# Shaping a nanobody against a Rhodomicrobium SmpA/OmlA lipoprotein

The target was a SmpA/OmlA domain-containing lipoprotein from Rhodomicrobium, possibly just one domain of the full protein.

Target sequence: MRRKLTVSTLAAISATALVLGVNSAASSSFDSQKWRSEAGNLTSSNSRHGMSLDLEKNVLRIGMTKDEVVSILGQPDGKKKTGAFIYDLGVGMIDLDFYVLEFDEAGKLKRFYFEPG

The binder was a 118-residue nanobody, numbered sequentially along its chain rather than by antibody convention.

Starting sequence: QVQLVESGGGLVQAGGSLRLSCVVSGSVDSADIMGWYRQAPGKQRELVAAIKSTGITVYVDSVKGRFTISKDNAKKTVYLQMNSLKPEDTADYFCNLKKFIPPSLHVWGQGTQVTVSS

Predicted complex (target, then binder):
Amino acid sequence: MRRKLTVSTLAAISATALVLGVNSAASSSFDSQKWRSEAGNLTSSNSRHGMSLDLEKNVLRIGMTKDEVVSILGQPDGKKKTGAFIYDLGVGMIDLDFYVLEFDEAGKLKRFYFEPG
Amino acid sequence: QVQLVESGGGLVQAGGSLRLSCVVSGSVDSADIMGWYRQAPGKQRELVAAIKSTGITVYVDSVKGRFTISKDNAKKTVYLQMNSLKPEDTADYFCNLKKFIPPSLHVWGQGTQVTVSS
């Protein structure tokens, strides 16, 4: 029951891009201080939505340690049962949205993705 | 073991008010977020308001200024005060509890119907 985002970006933008609105014109460059300042912000003004694409493409890498992640993104707003980190992106179209980082058994980043609520 | 029970729904004329209650029963040490959602016939369930354990609240634009979410930790209850009700607020209203810190927990209530007549 994933829903489309219209809050963060442009309908015509992209497909996965698209579904997530990927085009460069729709997103902002990742800024670690700005990202960290949004901790706990549930509102639609949360700027993490706009930075998520750049974060995904240009900042996060498979194999990053939890310490490296925290140094860049700050403490997670929550964790899944699996130990995955959850960062609040604020209110999307119909629910709260999250960005999720999953780690392998060695504590190394193995997947990261947008997750609608 | 955690259950959410909504109450307070009903039929009300446009311009009227209702207060919904959501009682948390069972063993839960703390919730990170509690929220009210609504679903009108033929539509997707959508967020109405949420409150974090810290007291921070958020509202969707269509209810801002008319609805107020609050909680009473002693009673383990979350409220939605709905004022200036409009026919478009007609929906089944659901309480939701999210806890991210393990053991993680996402719980839905059974819903309470709100019908706003013109």

The site on the target combined strands and loops. It offered hydrophobic side chains such as L42, I86, V91, L96 and F98, a lysine stretch from K79 to K81, and acids including D88, D95 and E115.

All structures and binding changes here were predicted by a model, not measured. A script chose the mutations, and each candidate was built on and compared with the best design so far, the incumbent.

## 1. I101L/H106W

Both mutations fell in CDR3. The starting design had no reliable pose, so I101 and H106 had no known partners. Carrying I101L/H106W, the modelled complex appeared more stable than the starting one, and this candidate became the incumbent.

L101 lay against the target's K81, and W106 against its E115 and G117. The broad indole may have covered the target's C-terminal end better than histidine could, though either mutation could have driven the gain.

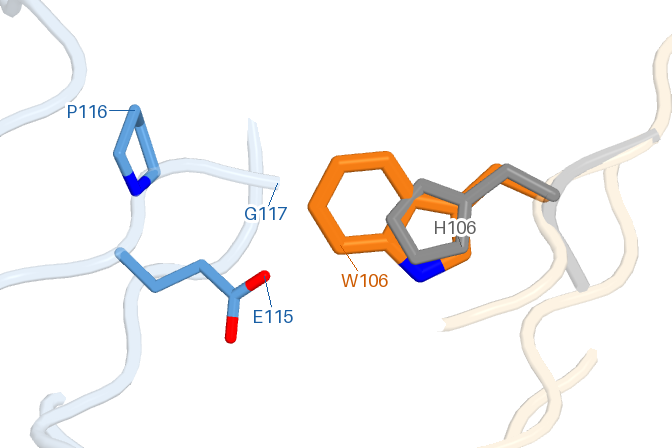
H106W near target E115, P116 and G117, with the old binder overlaid on the new pose, the old side chain gray, the new one orange and target residues blue. These views use one predicted model apiece and draw its polar contacts as dashes; the text follows the consensus of the predictions, so the two can differ.

## 2. I33M/L101I/P102D

I33, in CDR1, rested on the target's L96 and F98. L101 touched target K81, and P102 touched K81 and T82. Per the model, I33M/L101I/P102D probably lowered affinity, so it was dropped.

No trustworthy pose emerged. Flexible methionine may have fitted the hydrophobic patch less well, but the CDR3 changes could equally have been responsible.

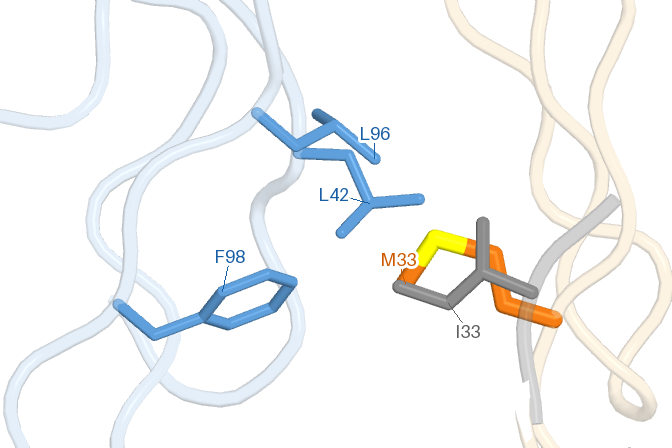
I33M beside target L42, L96 and F98.

## 3. F100Y

The ring of F100, in CDR3, sat against the target's I86 and F98. In the presence of F100Y, predicted binding appeared diminished, and the incumbent stayed.

The model could no longer place the nanobody with confidence. Tyrosine adds only a hydroxyl, which suggests that a polar tip was unwelcome in this hydrophobic spot.

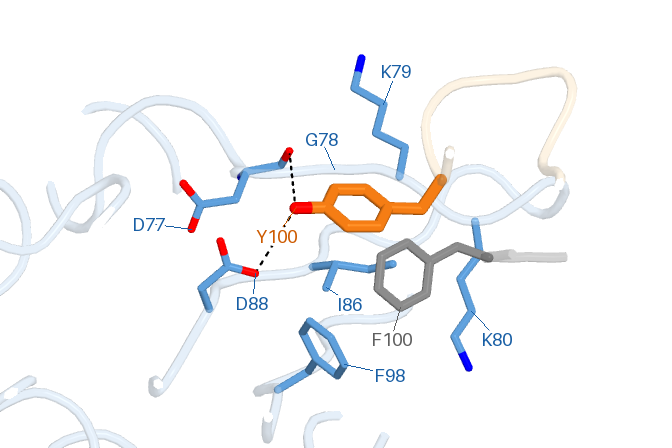
F100Y among target K79, K80, I86, D88 and F98.

## 4. P102Y

P102 leaned on the target's K81 and T82. Scoring of P102Y placed its predicted binding about level with the incumbent's, and it was not kept.

Y102 reached the target's E102, packing against it and forming a hydrogen bond. Trading one set of contacts for another apparently brought no net benefit.

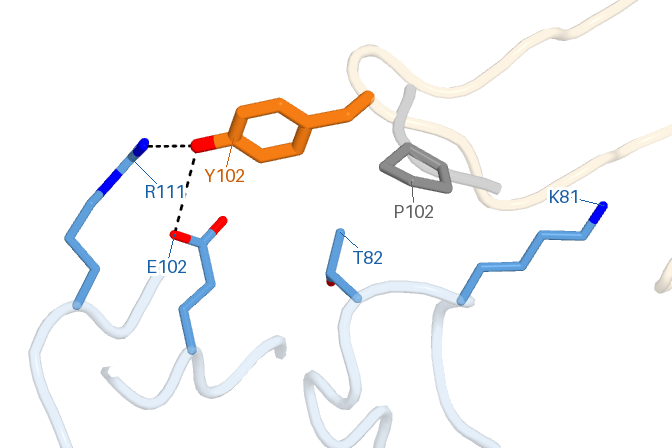
P102Y with target K81, T82, E102 and R111.

## 5. I56N

I56, in CDR2, made a hydrophobic contact with the target's L42. It would seem that I56N left predicted affinity higher, and it was carried forward.

N56 hydrogen-bonded to the backbone of target G40, while the binder's L47 lost touch with target L96. Glycine leaves its backbone accessible, so a small amide plausibly suited this loop better than a purely hydrophobic side chain.

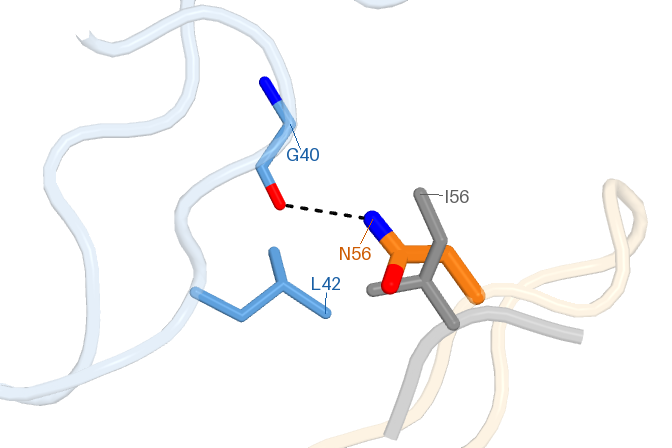
I56N next to target G40 and L42.

## 6. I33L/S104T

I33 packed against the target's L96 and F98, and S104, in CDR3, hydrogen-bonded to its K80. Carrying I33L/S104T, the modelled complex appeared far less stable than the incumbent, which remained in place.

The pose became uncertain. Both swaps look mild, but leucine moves a branch point and threonine adds a methyl beside the hydroxyl. At least one position probably demanded a close fit.

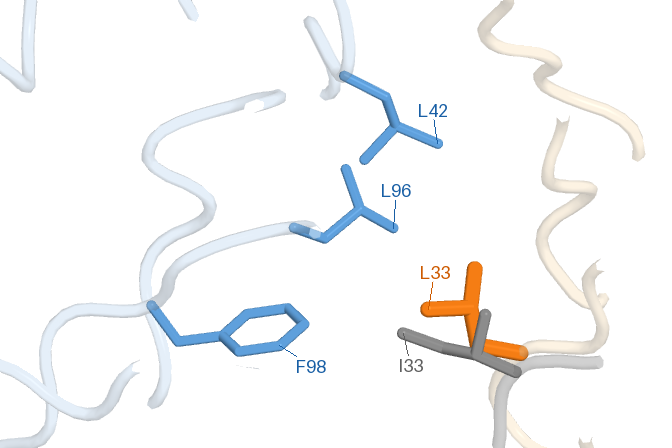
I33L beside target L42, L96 and F98.

## 7. I33V/F100I/L101N

I33 and F100 shared the target's F98, with I33 also touching L96 and F100 touching I86. L101 lay along target K81. Per the model, I33V/F100I/L101N probably lowered affinity sharply, and it was discarded.

There was no dependable pose to inspect. Shrinking both hydrophobic residues while making position 101 polar may have stripped away too much packing.

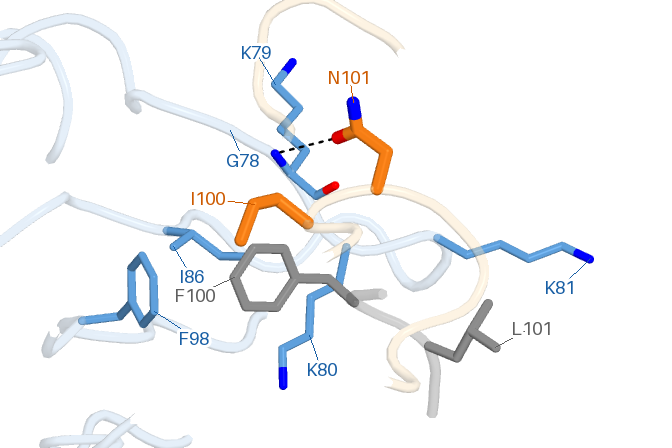
F100I and L101N near target K80, K81, I86 and F98.

## 8. D29E

D29, in CDR1, had no lasting contact with the target. In the presence of D29E, predicted binding appeared essentially unaffected, so the incumbent kept its aspartate.

E29 found no steady partner either. In this background, the longer side chain apparently just moved the same charge around in solvent.

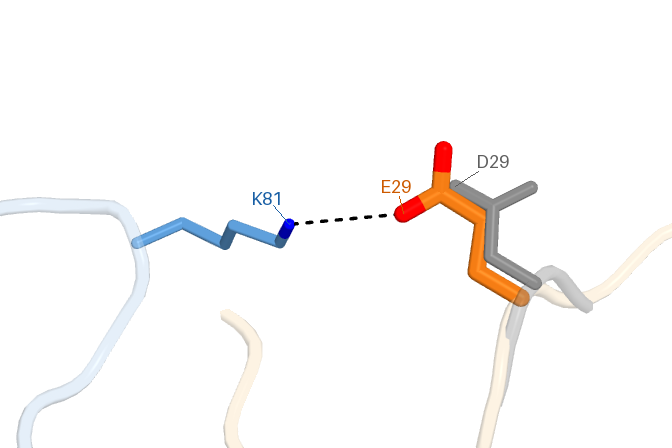
D29E near target K81, with the old binder overlaid on the new pose.

## 9. V28T/P102Y/P103D

P102 touched the target's T82, whereas V28 in CDR1 and P103 in CDR3 made no persistent contacts. Scoring of V28T/P102Y/P103D placed its predicted binding above the incumbent's, and all three mutations were kept.

Y102 still touched target T82, and T28 and D103 engaged nothing consistently, so the contacts did not explain the gain. Removing consecutive prolines may have let CDR3 relax, although P102Y alone had been neutral.

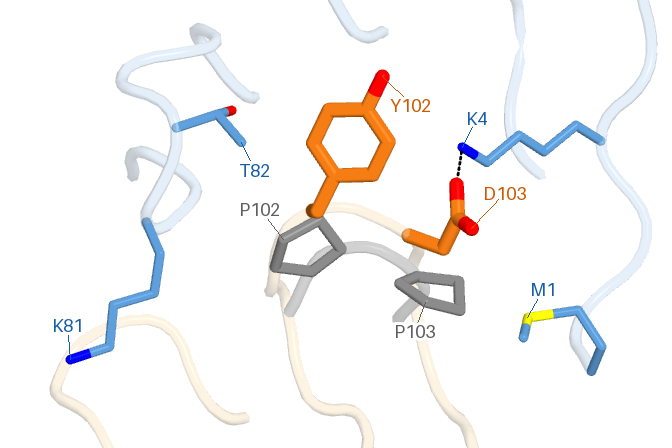
P102Y and P103D with target M1, K4, K81 and T82.

## 10. F100Y/D103E/S104D

F100 packed against the target's K80, I86 and F98 and shared a backbone hydrogen bond with K81. S104 hydrogen-bonded to target K80 and E115, while D103 had no regular partner. It would seem that F100Y/D103E/S104D left predicted affinity much lower, and it was rejected.

Y100 retained only target I86 and F98, D104 merely grazed K80, and E103 stayed free. Binder L47 gained contacts with target I94 and L96, but binder K52, V58 and K98 each lost an interaction. F100Y had already hurt alone, and an acid at 104 may also have been repelled by target E115.

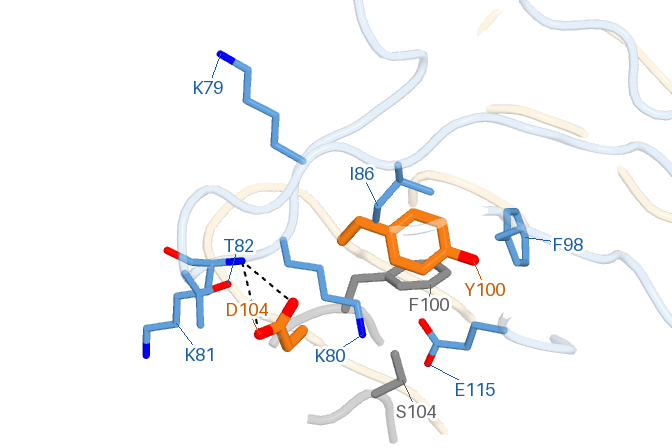
F100Y and S104D among target K80, K81, I86, F98 and E115.

## 11. L101F/D103S

L101 rested on the target's K81, and D103 still lacked a steady partner. Carrying L101F/D103S, the modelled complex appeared more stable than the incumbent and replaced it.

F101 packed on target K81 and formed a backbone hydrogen bond with it, while S103 brushed K80. Binder L47 gained a backbone bond to target I94, and binder K52 lost its bond to the backbone of target D77. The gain might have come from the ring, the removal of a charge, or both.

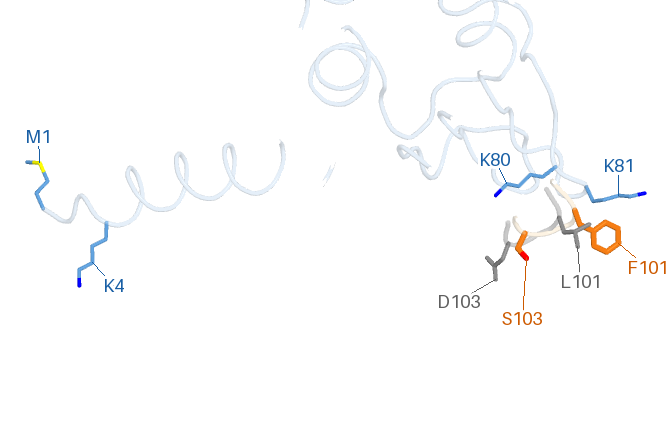
L101F and D103S with target M1, K4, K80 and K81.

## 12. N56I/W106H

This candidate restored two starting residues. N56 only skimmed the target's G40 and L42 at this stage, while W106 covered its F98 and G117. Per the model, N56I/W106H probably weakened binding greatly, so the incumbent stood.

I56 packed on target L42, and H106 kept G117 but not F98. Binder V58 lost target V91, while binder L47 regained target L96. The smaller ring probably covered too little, though undoing the helpful I56N likely contributed as well.

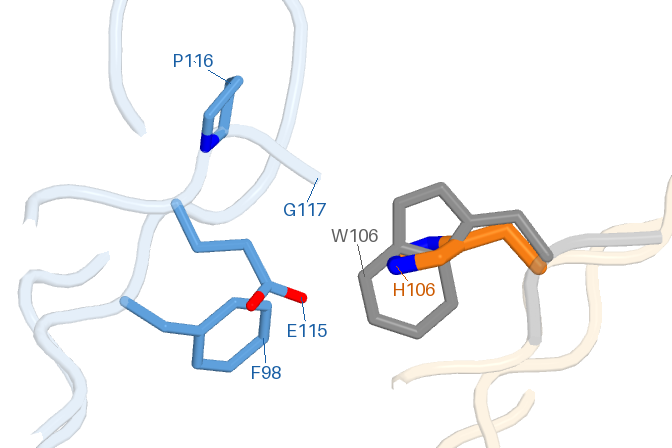
W106H beside target F98, E115, P116 and G117.

## 13. I33P/K52Q/V58T

I33 sat on the target's L96 and F98. In CDR2, K52 touched target L42 and formed a salt bridge with D88, while V58 nestled against L42, T43 and V91. In the presence of I33P/K52Q/V58T, predicted binding appeared greatly diminished, and none of the mutations was kept.

The model found no convincing pose. Proline constrains the backbone, glutamine cannot form a salt bridge, and threonine brings a hydroxyl into hydrophobic packing. Any of these could have mattered.

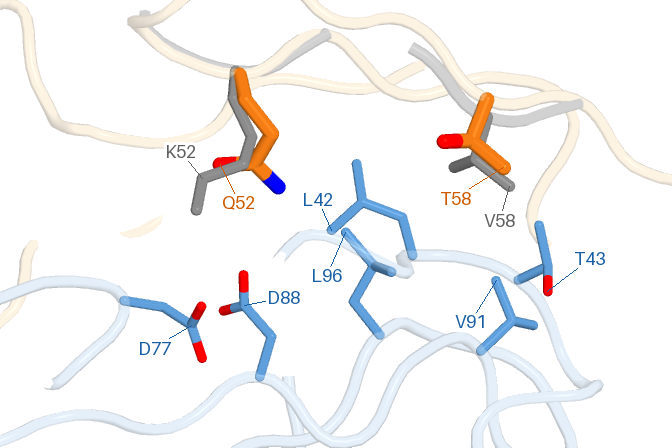
V58T and K52Q near target L42, T43, D88 and V91, with the variant overlaid on the earlier design's pose.

## 14. A50Y/F100V/F101K

A50, in CDR2, lightly touched the target's L96. F100 packed against target K80, I86 and F98, and F101 held K81 through packing and a backbone bond. Scoring of A50Y/F100V/F101K placed its predicted binding far below the incumbent's, and it was set aside.

Again the pose was unreliable. Tyrosine may have crowded target L96, valine may have left a gap, and lysine may have been repelled by target K81.

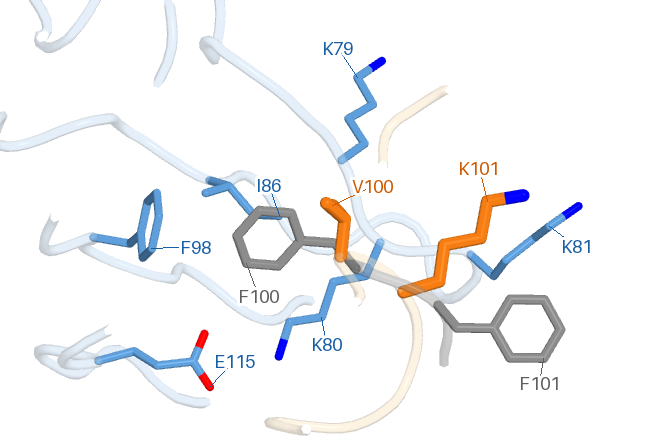
F100V and F101K near target K80, K81, I86 and F98, with the variant overlaid on the earlier design's pose.

## 15. D29E/S30G/F101L

In CDR1, neither D29 nor S30 contacted the target consistently. F101 lay against the target's K81 and bonded to its backbone. It would seem that D29E/S30G/F101L left predicted affinity higher, and this became the incumbent.

E29 now packed on target K81 and formed a salt bridge with it. L101 preserved the phenylalanine's contacts, and G30 made none. Binder D32 came near the like-charged target D88, and binder L47 lost its backbone bond to target I94. Since D29E alone had been neutral, glycine's flexibility or another change in its surroundings may have helped the glutamate reach.

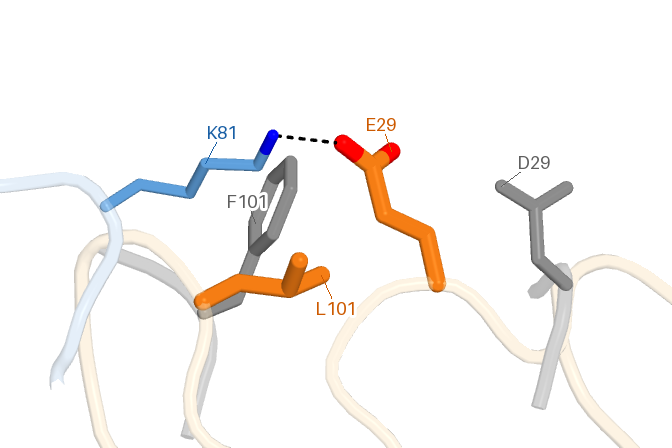
F101L and D29E around target K81.

## 16. S103D

S103 made only glancing contact with the target's K80. Carrying S103D, the modelled complex appeared less stable than the incumbent, so serine stayed.

D103 also just brushed target K80, without a salt bridge. An unpaired charge may have carried a cost here. That would fit candidate 11, and would mean candidate 9 gained for some reason other than its aspartate's charge.

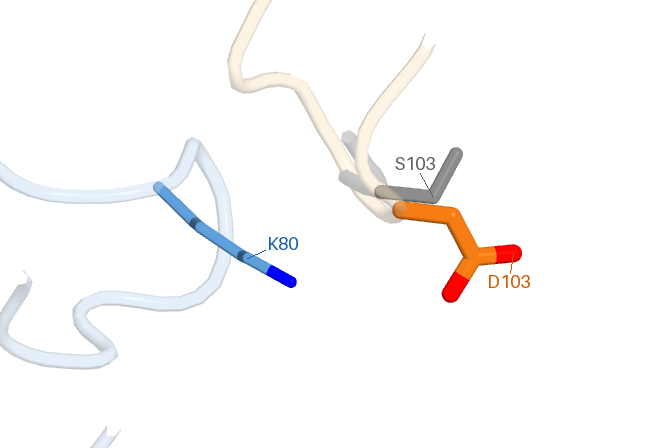
S103D next to target K80.

## 17. V58A/S103P/W106H

V58 packed against the target's L42, T43 and V91, S103 grazed its K80, and W106 spanned its F98, E115 and G117. Per the model, V58A/S103P/W106H probably lowered affinity substantially, and the incumbent held.

A58 kept only target L42, H106 kept only G117, and P103 had no stable contact. Binder E29 lost target K81. Binder L47 gained target I94 and L96, and binder D32 moved away from target D88, but these shifts apparently could not offset the lost interactions.

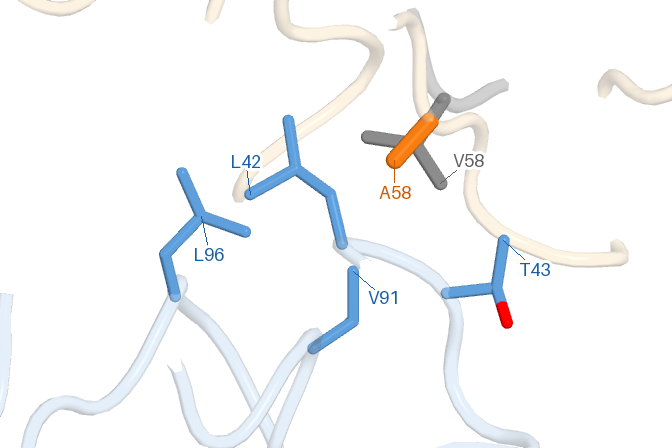
V58A among target L42, T43, V91 and L96.

## What the predictions favor

The best design overall was candidate 15, which carried V28T/D29E/S30G/I56N/I101L/P102Y/P103S/H106W relative to the start. Its predicted binding was far better than the starting design's, and its modelled interface was confident.

Final sequence: QVQLVESGGGLVQAGGSLRLSCVVSGSTEGADIMGWYRQAPGKQRELVAAIKSTGNTVYVDSVKGRFTISKDNAKKTVYLQMNSLKPEDTADYFCNLKKFLYSSLWVWGQGTQVTVSS

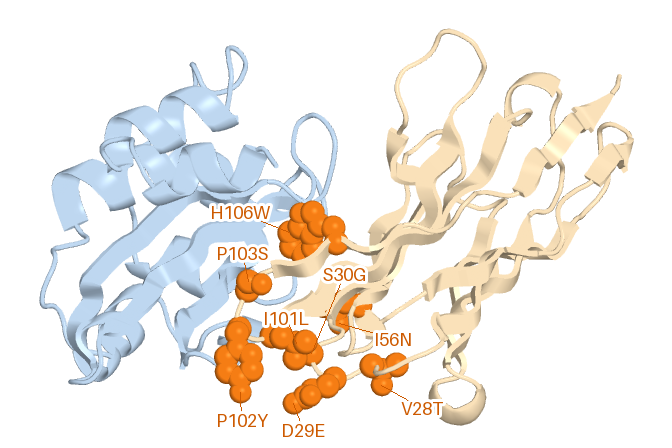
The final complex, with the target pale blue, the binder pale orange and side chains that differ from the start as orange spheres.

The predictions favored hydrophobic cover around the target's F98. Binder I33 reached it along with target L96, F100 along with I86 and K80, and W106 along with E115 and G117. Nearby, binder V58 and L47 covered target V91. Every candidate that changed I33, F100, V58 or W106 fared worse, though only F100 was tested alone.

Around that core, the model favored matched polar partners: binder K52 with target D88, binder K98 and Y37 with target D95, and binder S104 with target K80 and E115. The Y37 and K98 contacts were never tested by mutation. A small amide at binder position 56 suited the backbone of target G40. Target K81 accommodated leucine or phenylalanine at 101, flanked in the final design by binder E29 and Y102, neither of which helped alone.

The clearest things to avoid, by these predictions, were a hydroxyl on the ring at binder position 100 and aspartate in place of serine at 103. Grouped mutations also cautioned against smaller side chains at 58, 100 and 106, reshaping 33 or 104, removing the charge at 52, and putting a lysine at 101, facing the target's own.